Substitutions in a minibinder against a DUF4180 domain-containing protein

The target was a DUF4180 domain-containing protein from Treponemataceae, possibly one domain of it: METREFNIQGIRILEILDEDLILNGPQDLLDIVSDYSIKRIVFRKEQITGDFFDLSTGLAGEILQKASNYKLYIGIVGDFENLESKSLRDFIWESNQTRQIVFKKTVKEVLRAFVK

The starting design was an 84-residue helical minibinder: SEEERREDQAFLLLLGFIVKAEELAERGVDLGDPEGRELLRELLRELVREVARELGISPERAREMVRRQMRKFREQAEEERRRQ

This is the structural model for those sequences.
């Protein structure tokens, strides 16, 4: 799997570069964490199953629960402006405040969120 | 491009400075008082030296790059607050 690692004063961060990877559920997240031993992971929006962004599936909640339990931090890079679903917009806004999962336009913005 | 790589490298070094500053605050240093501000100035001088060394540029150019990165960092933080 193609990746890039950042190390910012001992804070290790893994960016997933493999365009074919799709995160389909909490186990996929845990497998990546186990394989790389890194707890801060950056995905692109296109690497996340669409079910995550449909809040009625419960998948976002499942992933958030696992991230909380295992002290994992997730960044999702993409365009999150002009989303039609108000509940999704509210979820993203709230998620960016708590920072367990952050939604940002660029990798640099995710990195900044991870070190604060 | 080469300039873009330098900007990215300077950005990563600035994040290192942010981590060091946060560590001081976590240890109870008040970064807003005179002693805390002096410690921040020391960290900033170290950042400038590190940028100059890592990028192979003069200290003056390194200071300019650090100022630009700090300004971008501030502007991005302000823009994010406005969107909320």
């Amino acid at each position: 799997m193609e990746t890039r690692e950042f190390n910012i004063q001992g804070i290790r961060i893994l960016e997933i570069l493999d365009e074919d990877l799709i995160l389909n559920g909490p186990q996929d997240l845990l497998d990546i964490v186990s394989d790389y031993s890194i707890k801060r992971i950056v995905f692109r929006k296109e690497q996340i199953t669409g079910d995550f962004f449909d809040l009625s599936t419960g998948l976002a909640g499942e992933i958030l629960q696992k991230a909380s339990n295992y002290k994992l931090y997730i960044g999702i890079v993409g365009d999150f402006e002009n989303l039609e679903s108000k509940s999704l917009r509210d979820f993203i806004w709230e998620s960016n405040q708590t920072r367990q999962i952050v939604f940002k336009k660029t990798v640099k913005e995710v990195l900044r969120a991870f070190v604060k | 491009s080469e300039e873009e790589r330098r900007e990215d490298q300077a950005f990563l070094l600035l994040l290192g400075f942010i981590v060091k500053a946060e560590e001081l605050a976590e240890r109870g240093v008040d970064l807003g008082d005179p002693e805390g501000r002096e410690l921040l100035r020391e960290l900033l001088r170290e950042l400038v030296r590190e940028v100059a060394r890592e990028l192979g540029i003069s200290p003056e150019r390194a200071r300019e790059m650090v100022r630009r990165q700090m300004r971008k960092f501030r502007e991005q933080a302000e823009e994010e607050r406005r969107r909320q």

The site combined target strand residues, including Phe6, Ile8 and Ile11, with a helical stretch carrying Lys108, Leu111, Arg112 and Val115. The binder's first helix lay across this partly hydrophobic, partly basic surface, while its third helix ran past Arg112 and Lys104 toward Trp93. All structures and binding effects described here came from computation, with no measurement behind them. Each candidate carried one substitution and was compared with the incumbent, the best design up to that point.

The first candidate was Arg83Glu, at the end of the binder's third helix, where the arginine only grazed the target's Glu109. In the prediction, the substitution seemed not to matter for binding. The glutamate made an equally faint contact with the target's Lys105, suggesting that neither charge was engaged enough to count. The starting design remained the incumbent.

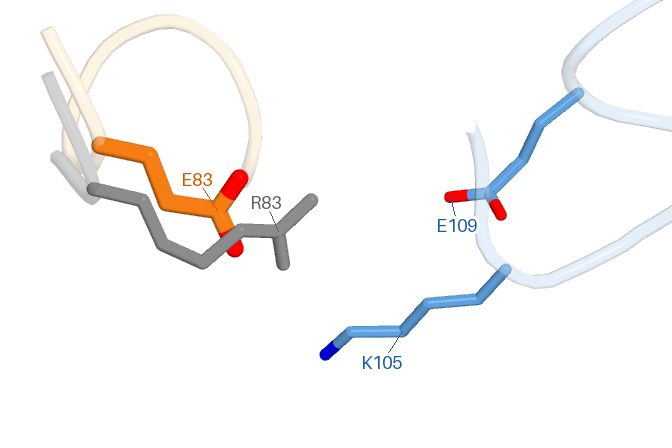
Arg83Glu near the target's Lys105 and Glu109, with the old side chain in gray, the new one in orange and target residues in blue. In every panel, a dashed line is a polar contact in that particular model; some don't hold up in repeat predictions, and the text doesn't count them.

Glu22Asp shortened an acidic side chain on the first helix that brushed the target's Val115. The variant's predicted affinity stayed about level with the incumbent's, and it was set aside. The aspartate lay at the fringe of the target's Val115 and Lys116, so keeping the charge while removing a methylene group apparently changed little.

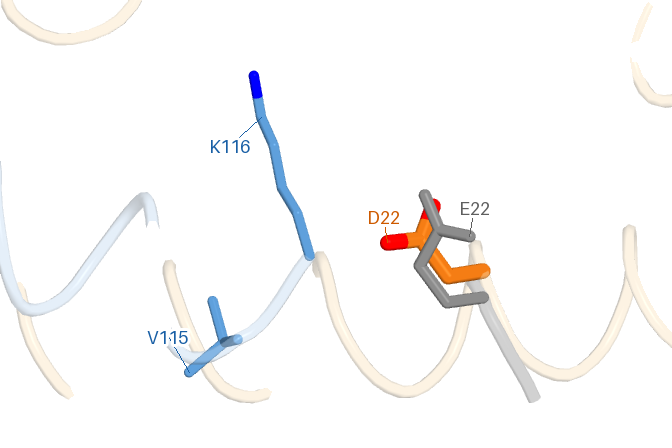
Glu22Asp beside the target's Val115 and Lys116.

Leu14Phe put an aromatic ring at a first-helix position that had no steady contact with the target. In a word, the predicted binding was better. The phenylalanine had no steady target contact either, but new interactions appeared elsewhere: the binder's Glu80 formed a salt bridge with Lys116, its Arg83 made a backbone hydrogen bond to Trp93, and its Gln84 packed against Gln97. The ring may have adjusted how the binder's helices sat together, although the contacts did not establish a cause. This candidate became the incumbent.

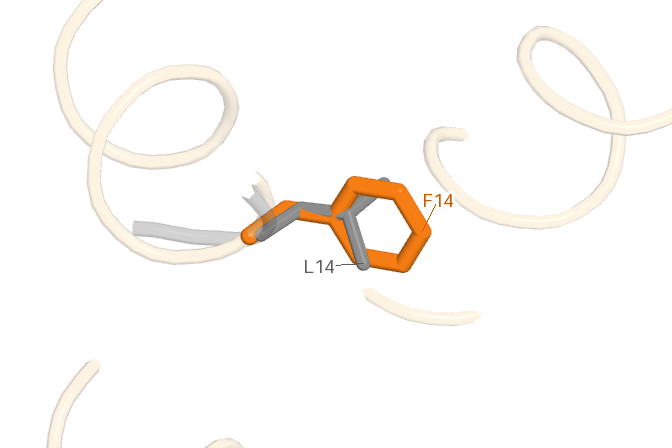
Leu14Phe, with no target residue close enough to be drawn.

Arg83Glu was then tried on this background. Here the binder's arginine had a salt bridge with the target's Glu81 and the backbone hydrogen bond to Trp93, while sitting near the like charge of Lys105. Again the substitution seemed to make little difference to computed binding, and it was not kept. The glutamate only skimmed Trp93, and the binder's Gln84 stopped packing against Trp93 and Gln97. Relief from repulsion may have offset these losses, or contacts at the helix tip may simply have been worth little.

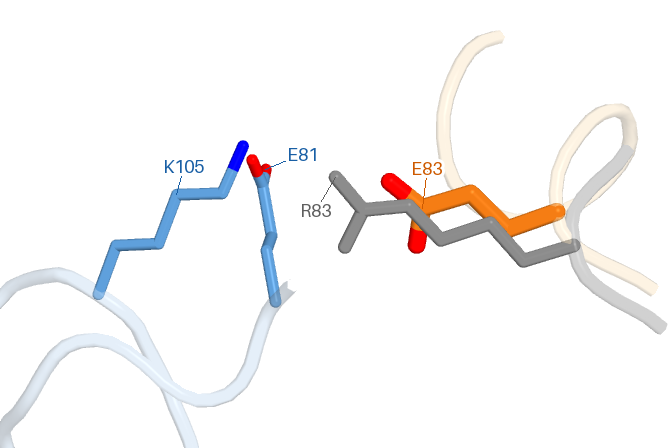
Arg83Glu with the target's Glu81 and Lys105.

Phe11Tyr added a hydroxyl to a first-helix ring that packed against the target's Lys108 and Leu111. The variant's predicted affinity sank far below the incumbent's. The tyrosine still lay against Lys108 and hydrogen-bonded to its backbone, but the packing with Leu111 was gone. Elsewhere, the binder's Gln76 gained a hydrogen bond to Arg112 and its Arg83 lost the salt bridge with Glu81. Accommodating the hydroxyl probably drew the ring out of a hydrophobic fit that the new hydrogen bonds could not replace. Phe11 stayed.

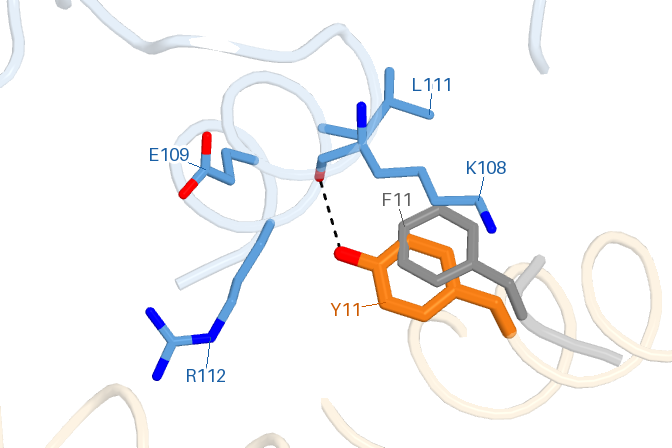
Phe11Tyr among the target's Lys108, Glu109, Leu111 and Arg112.

Phe73His changed a third-helix ring that rested on the target's Arg112 and Lys116. The short verdict on predicted binding was better. The histidine no longer packed against Lys116, but it both packed against Arg112 and hydrogen-bonded to it. A neutral imidazole offers a flat face and a nitrogen that can accept a hydrogen bond, a combination that plausibly suited the arginine. His73 joined Phe14 in the incumbent.

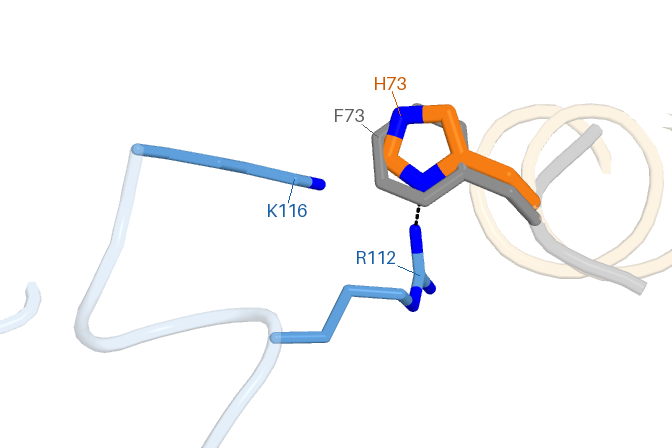
Phe73His against the target's Arg112 and Lys116.

Val19Ile enlarged a first-helix side chain nestled against the target's Gln9, Ile11 and Val115. The substitution seemed to hurt modelled binding. The isoleucine kept all those neighbours and also reached the target's Ile8, as did the binder's Leu12. The added contacts did not explain the decline, though the extra carbon may have crowded a space that valine already filled. Val19 was retained.

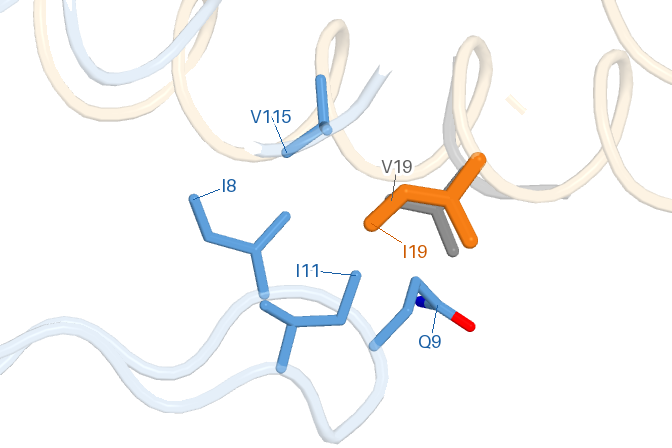
Val19Ile among the target's Ile8, Gln9, Ile11 and Val115.

Gln76Glu placed a negative charge on the third helix, where the glutamine hydrogen-bonded to the target's Glu109 and packed against both Glu109 and Arg112. Predicted affinity came out roughly even with the incumbent's. The glutamate packed against Arg112 and formed a salt bridge with it, but it also sat close to the like charge of Glu109, and the binder's His73 lost its hydrogen bond to Arg112. The gain and the costs probably cancelled, and the incumbent was unchanged.

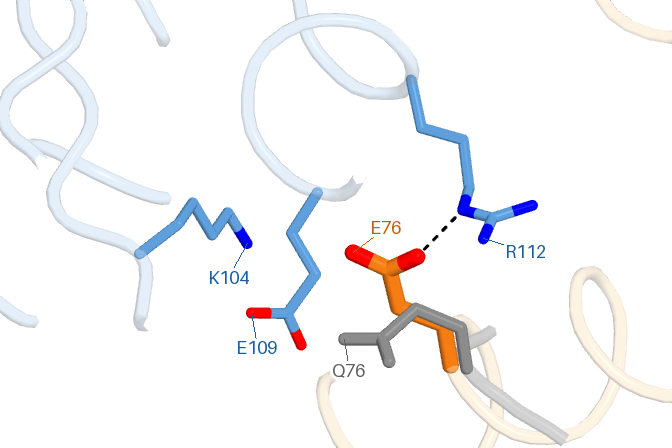
Gln76Glu with the target's Lys104, Glu109 and Arg112.

Gln76Phe replaced the same glutamine, with its contacts to the target's Glu109 and Arg112, by an aromatic ring. Summed up in a word, the prediction was better. The phenylalanine packed against the target's Lys104, Glu109, Arg112 and Ala113. The binder's Phe11 now also packed against Arg112 and its Gln69 hydrogen-bonded to that residue, while its Glu80 gave up the salt bridge with Lys116. Long charged side chains have nonpolar stems, and covering these together with the alanine was probably worth more than the polar contacts of glutamine or glutamate. The incumbent now carried Leu14Phe/Phe73His/Gln76Phe.

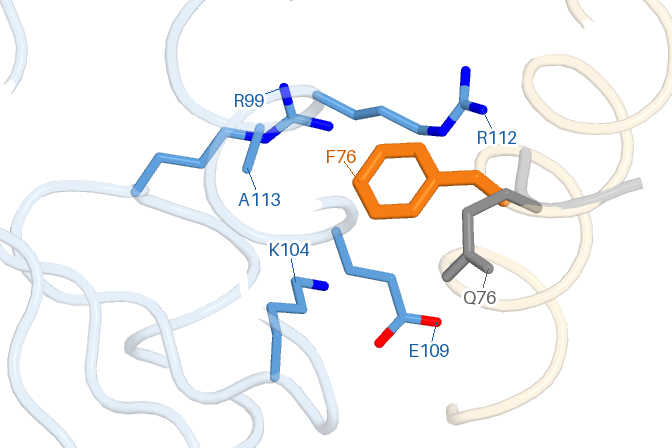
Gln76Phe among the target's Arg99, Lys104, Glu109, Arg112 and Ala113.

Asp8Lys reversed the charge of a first-helix residue that formed a salt bridge with the target's Lys108. The substitution seemed to hurt predicted binding severely and was dropped. The variant could not be placed on the target with confidence, so no new contacts could be read. The likely cost was the loss of the ion pair, perhaps compounded by setting one lysine opposite another.

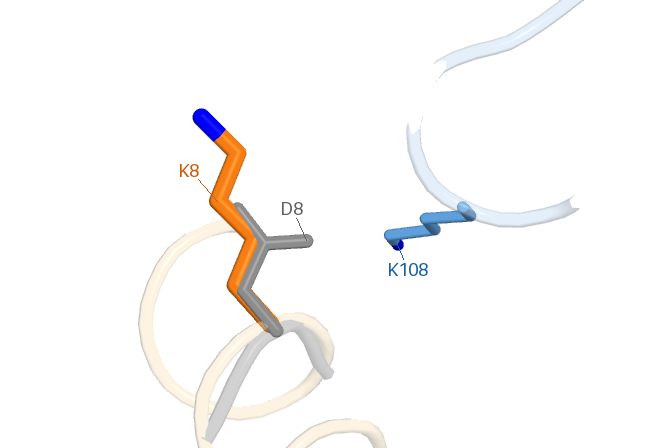
Asp8Lys laid onto the earlier design's pose, beside the target's Lys108.

Phe14Leu restored the original residue at a position where the binder's ring now just grazed the target's Arg112. The variant's predicted affinity fell below the incumbent's. Leucine touched Arg112 just as lightly, but the binder's Gln69 lost its hydrogen bond to that arginine, while its Gln84 gained one to Gln97. Phenylalanine had now been favored over leucine on two backgrounds, probably through an indirect effect on the binder's shape, and it was kept.

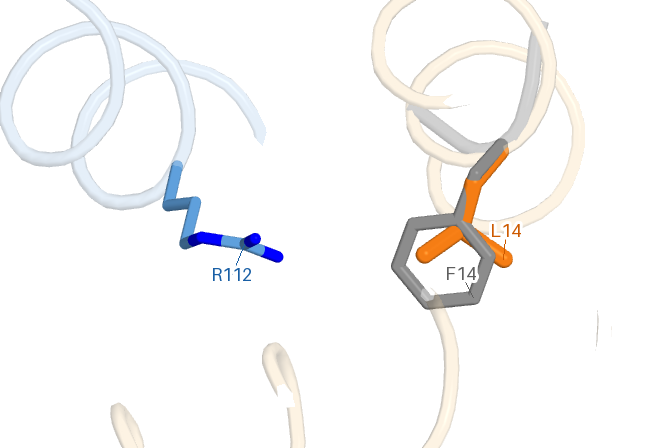
Phe14Leu near the target's Arg112.

Leu15Asn introduced a small amide in the middle of the first helix, where the leucine packed against the target's Ile8, Leu111, Arg112 and Val115. The computed verdict was far worse, and no reliable binding pose emerged. Asparagine is costly to remove from water and is a poor helix former, so it probably could not stand in for leucine on this largely hydrophobic patch. Leu15 stayed.

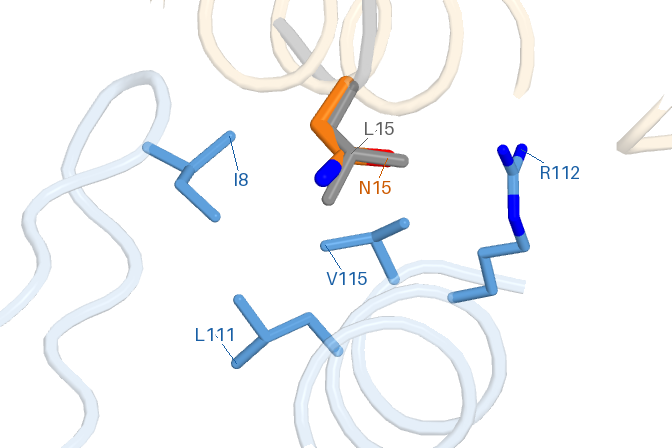
Leu15Asn laid onto the earlier design's pose, among the target's Ile8, Leu111, Arg112 and Val115.

Arg83Glu came up again, with the binder's arginine now making its backbone hydrogen bond to the target's Trp93 and lying near Lys105. The substitution seemed to have little bearing on predicted binding and was not adopted. The glutamate kept the hydrogen bond and removed the like-charge pairing. With similar results on three backgrounds, the charge at this position appeared unimportant.

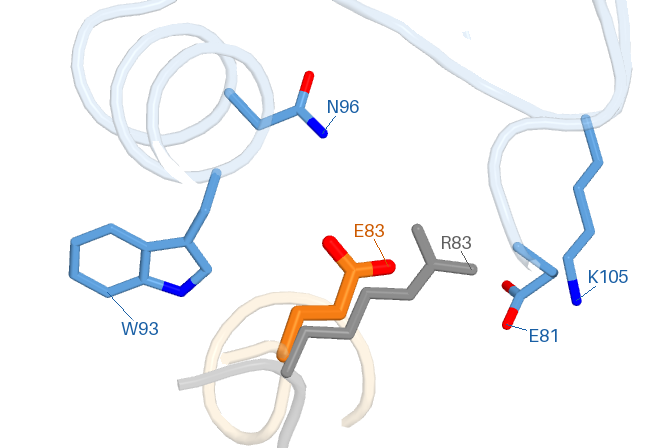
Arg83Glu with the target's Glu81, Trp93, Asn96 and Lys105.

Val19Ser put a small polar residue where the binder's valine packed against the target's Gln9, Ile11 and Val115. Predicted affinity dropped below the incumbent's, so the valine remained. Serine held on to Gln9 but lost the hydrophobic partners Ile11 and Val115. Taken with the isoleucine result, this suggested a space that selected for both nonpolar character and size.

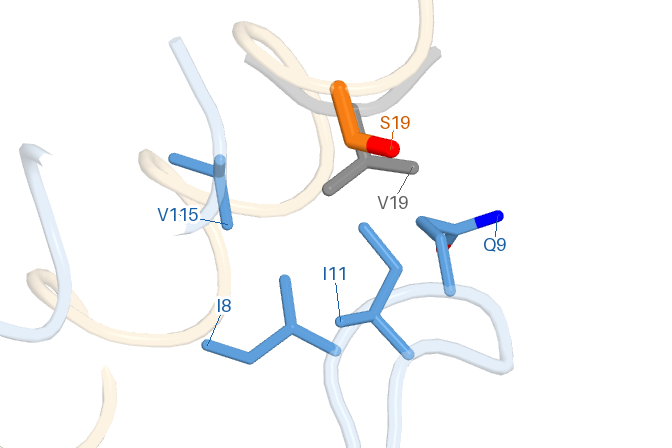
Val19Ser among the target's Ile8, Gln9, Ile11 and Val115.

Phe14Lys exchanged the binder's ring, in only glancing contact with the target's Arg112, for a flexible, positively charged side chain. The prediction came down to much worse, with no dependable placement on the target. Lysine may have disturbed packing within the binder, been repelled by Arg112, or both. The order of phenylalanine, then leucine, then lysine fitted a need for hydrophobic bulk, and Phe14 was retained.

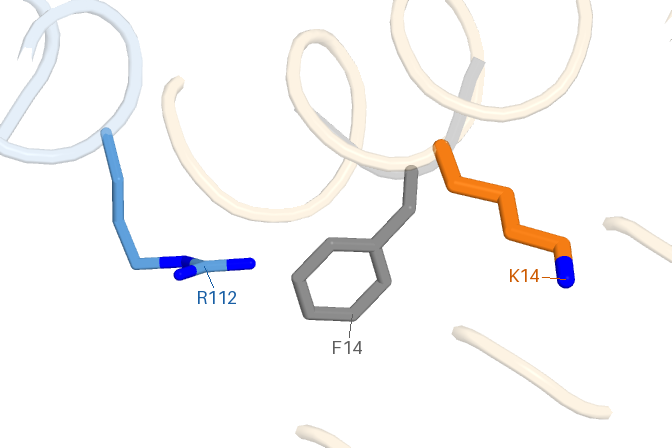
Phe14Lys near the target's Arg112.

Asp8Ala removed the binder carboxylate that paired with the target's Lys108, leaving a methyl group. The substitution seemed to do great harm to modelled binding, and this variant also lacked a trustworthy pose. Because alanine brought no repelling charge, the result suggested that losing the salt bridge was enough to unsettle the complex. Asp8 was kept.

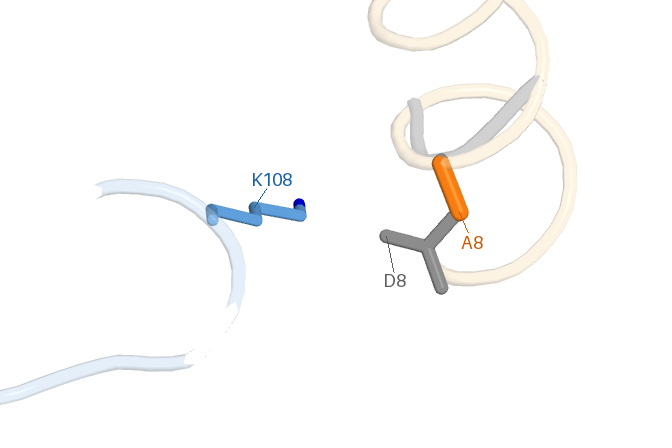
Asp8Ala laid onto the earlier design's pose, beside the target's Lys108.

The best design overall was Leu14Phe/Phe73His/Gln76Phe, which had a confidently modelled interface and was predicted to bind far better than the starting design: SEEERREDQAFLLFLGFIVKAEELAERGVDLGDPEGRELLRELLRELVREVARELGISPERAREMVRRQMRKHREFAEEERRRQ

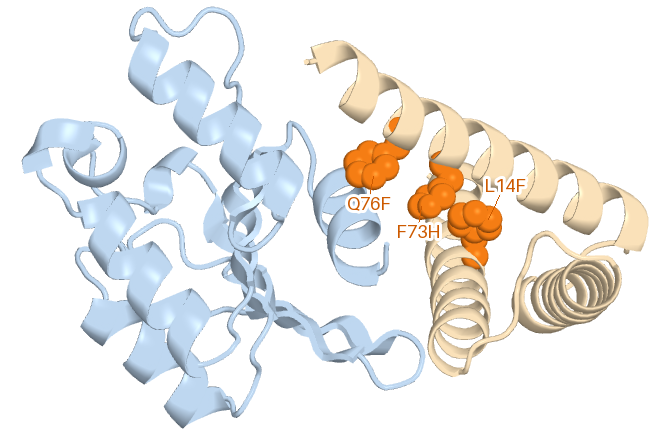
The whole final complex, with the target in pale blue, the binder in pale orange and the side chains that differ from the start as orange spheres.

For this target, the predictions favored a first helix with a well-fitted hydrophobic face and an acidic anchor. That meant Asp8 paired with the target's Lys108, Phe11 against Lys108, Leu111 and Arg112, Leu15 on the patch around Ile8, Leu111 and Val115, and a compact Val19 against Gln9, Ile11 and Val115. They also favored an aromatic residue at binder position 14, despite its minimal contact with the target.

On the third helix, the predictions favored surrounding the target's Arg112, with His73 supplying packing and a hydrogen bond and Phe76 covering the adjoining surface from Lys104 to Ala113. Binder positions 22 and 83 tolerated the substitutions tried. The changes to avoid were removing or reversing the charge at position 8, adding a hydroxyl to the ring at 11, placing leucine or especially lysine at 14, putting a polar residue at 15 or 19, and enlarging the valine at 19. An extra hydrogen bond or salt bridge did not by itself improve predicted binding when it came at the expense of existing contacts.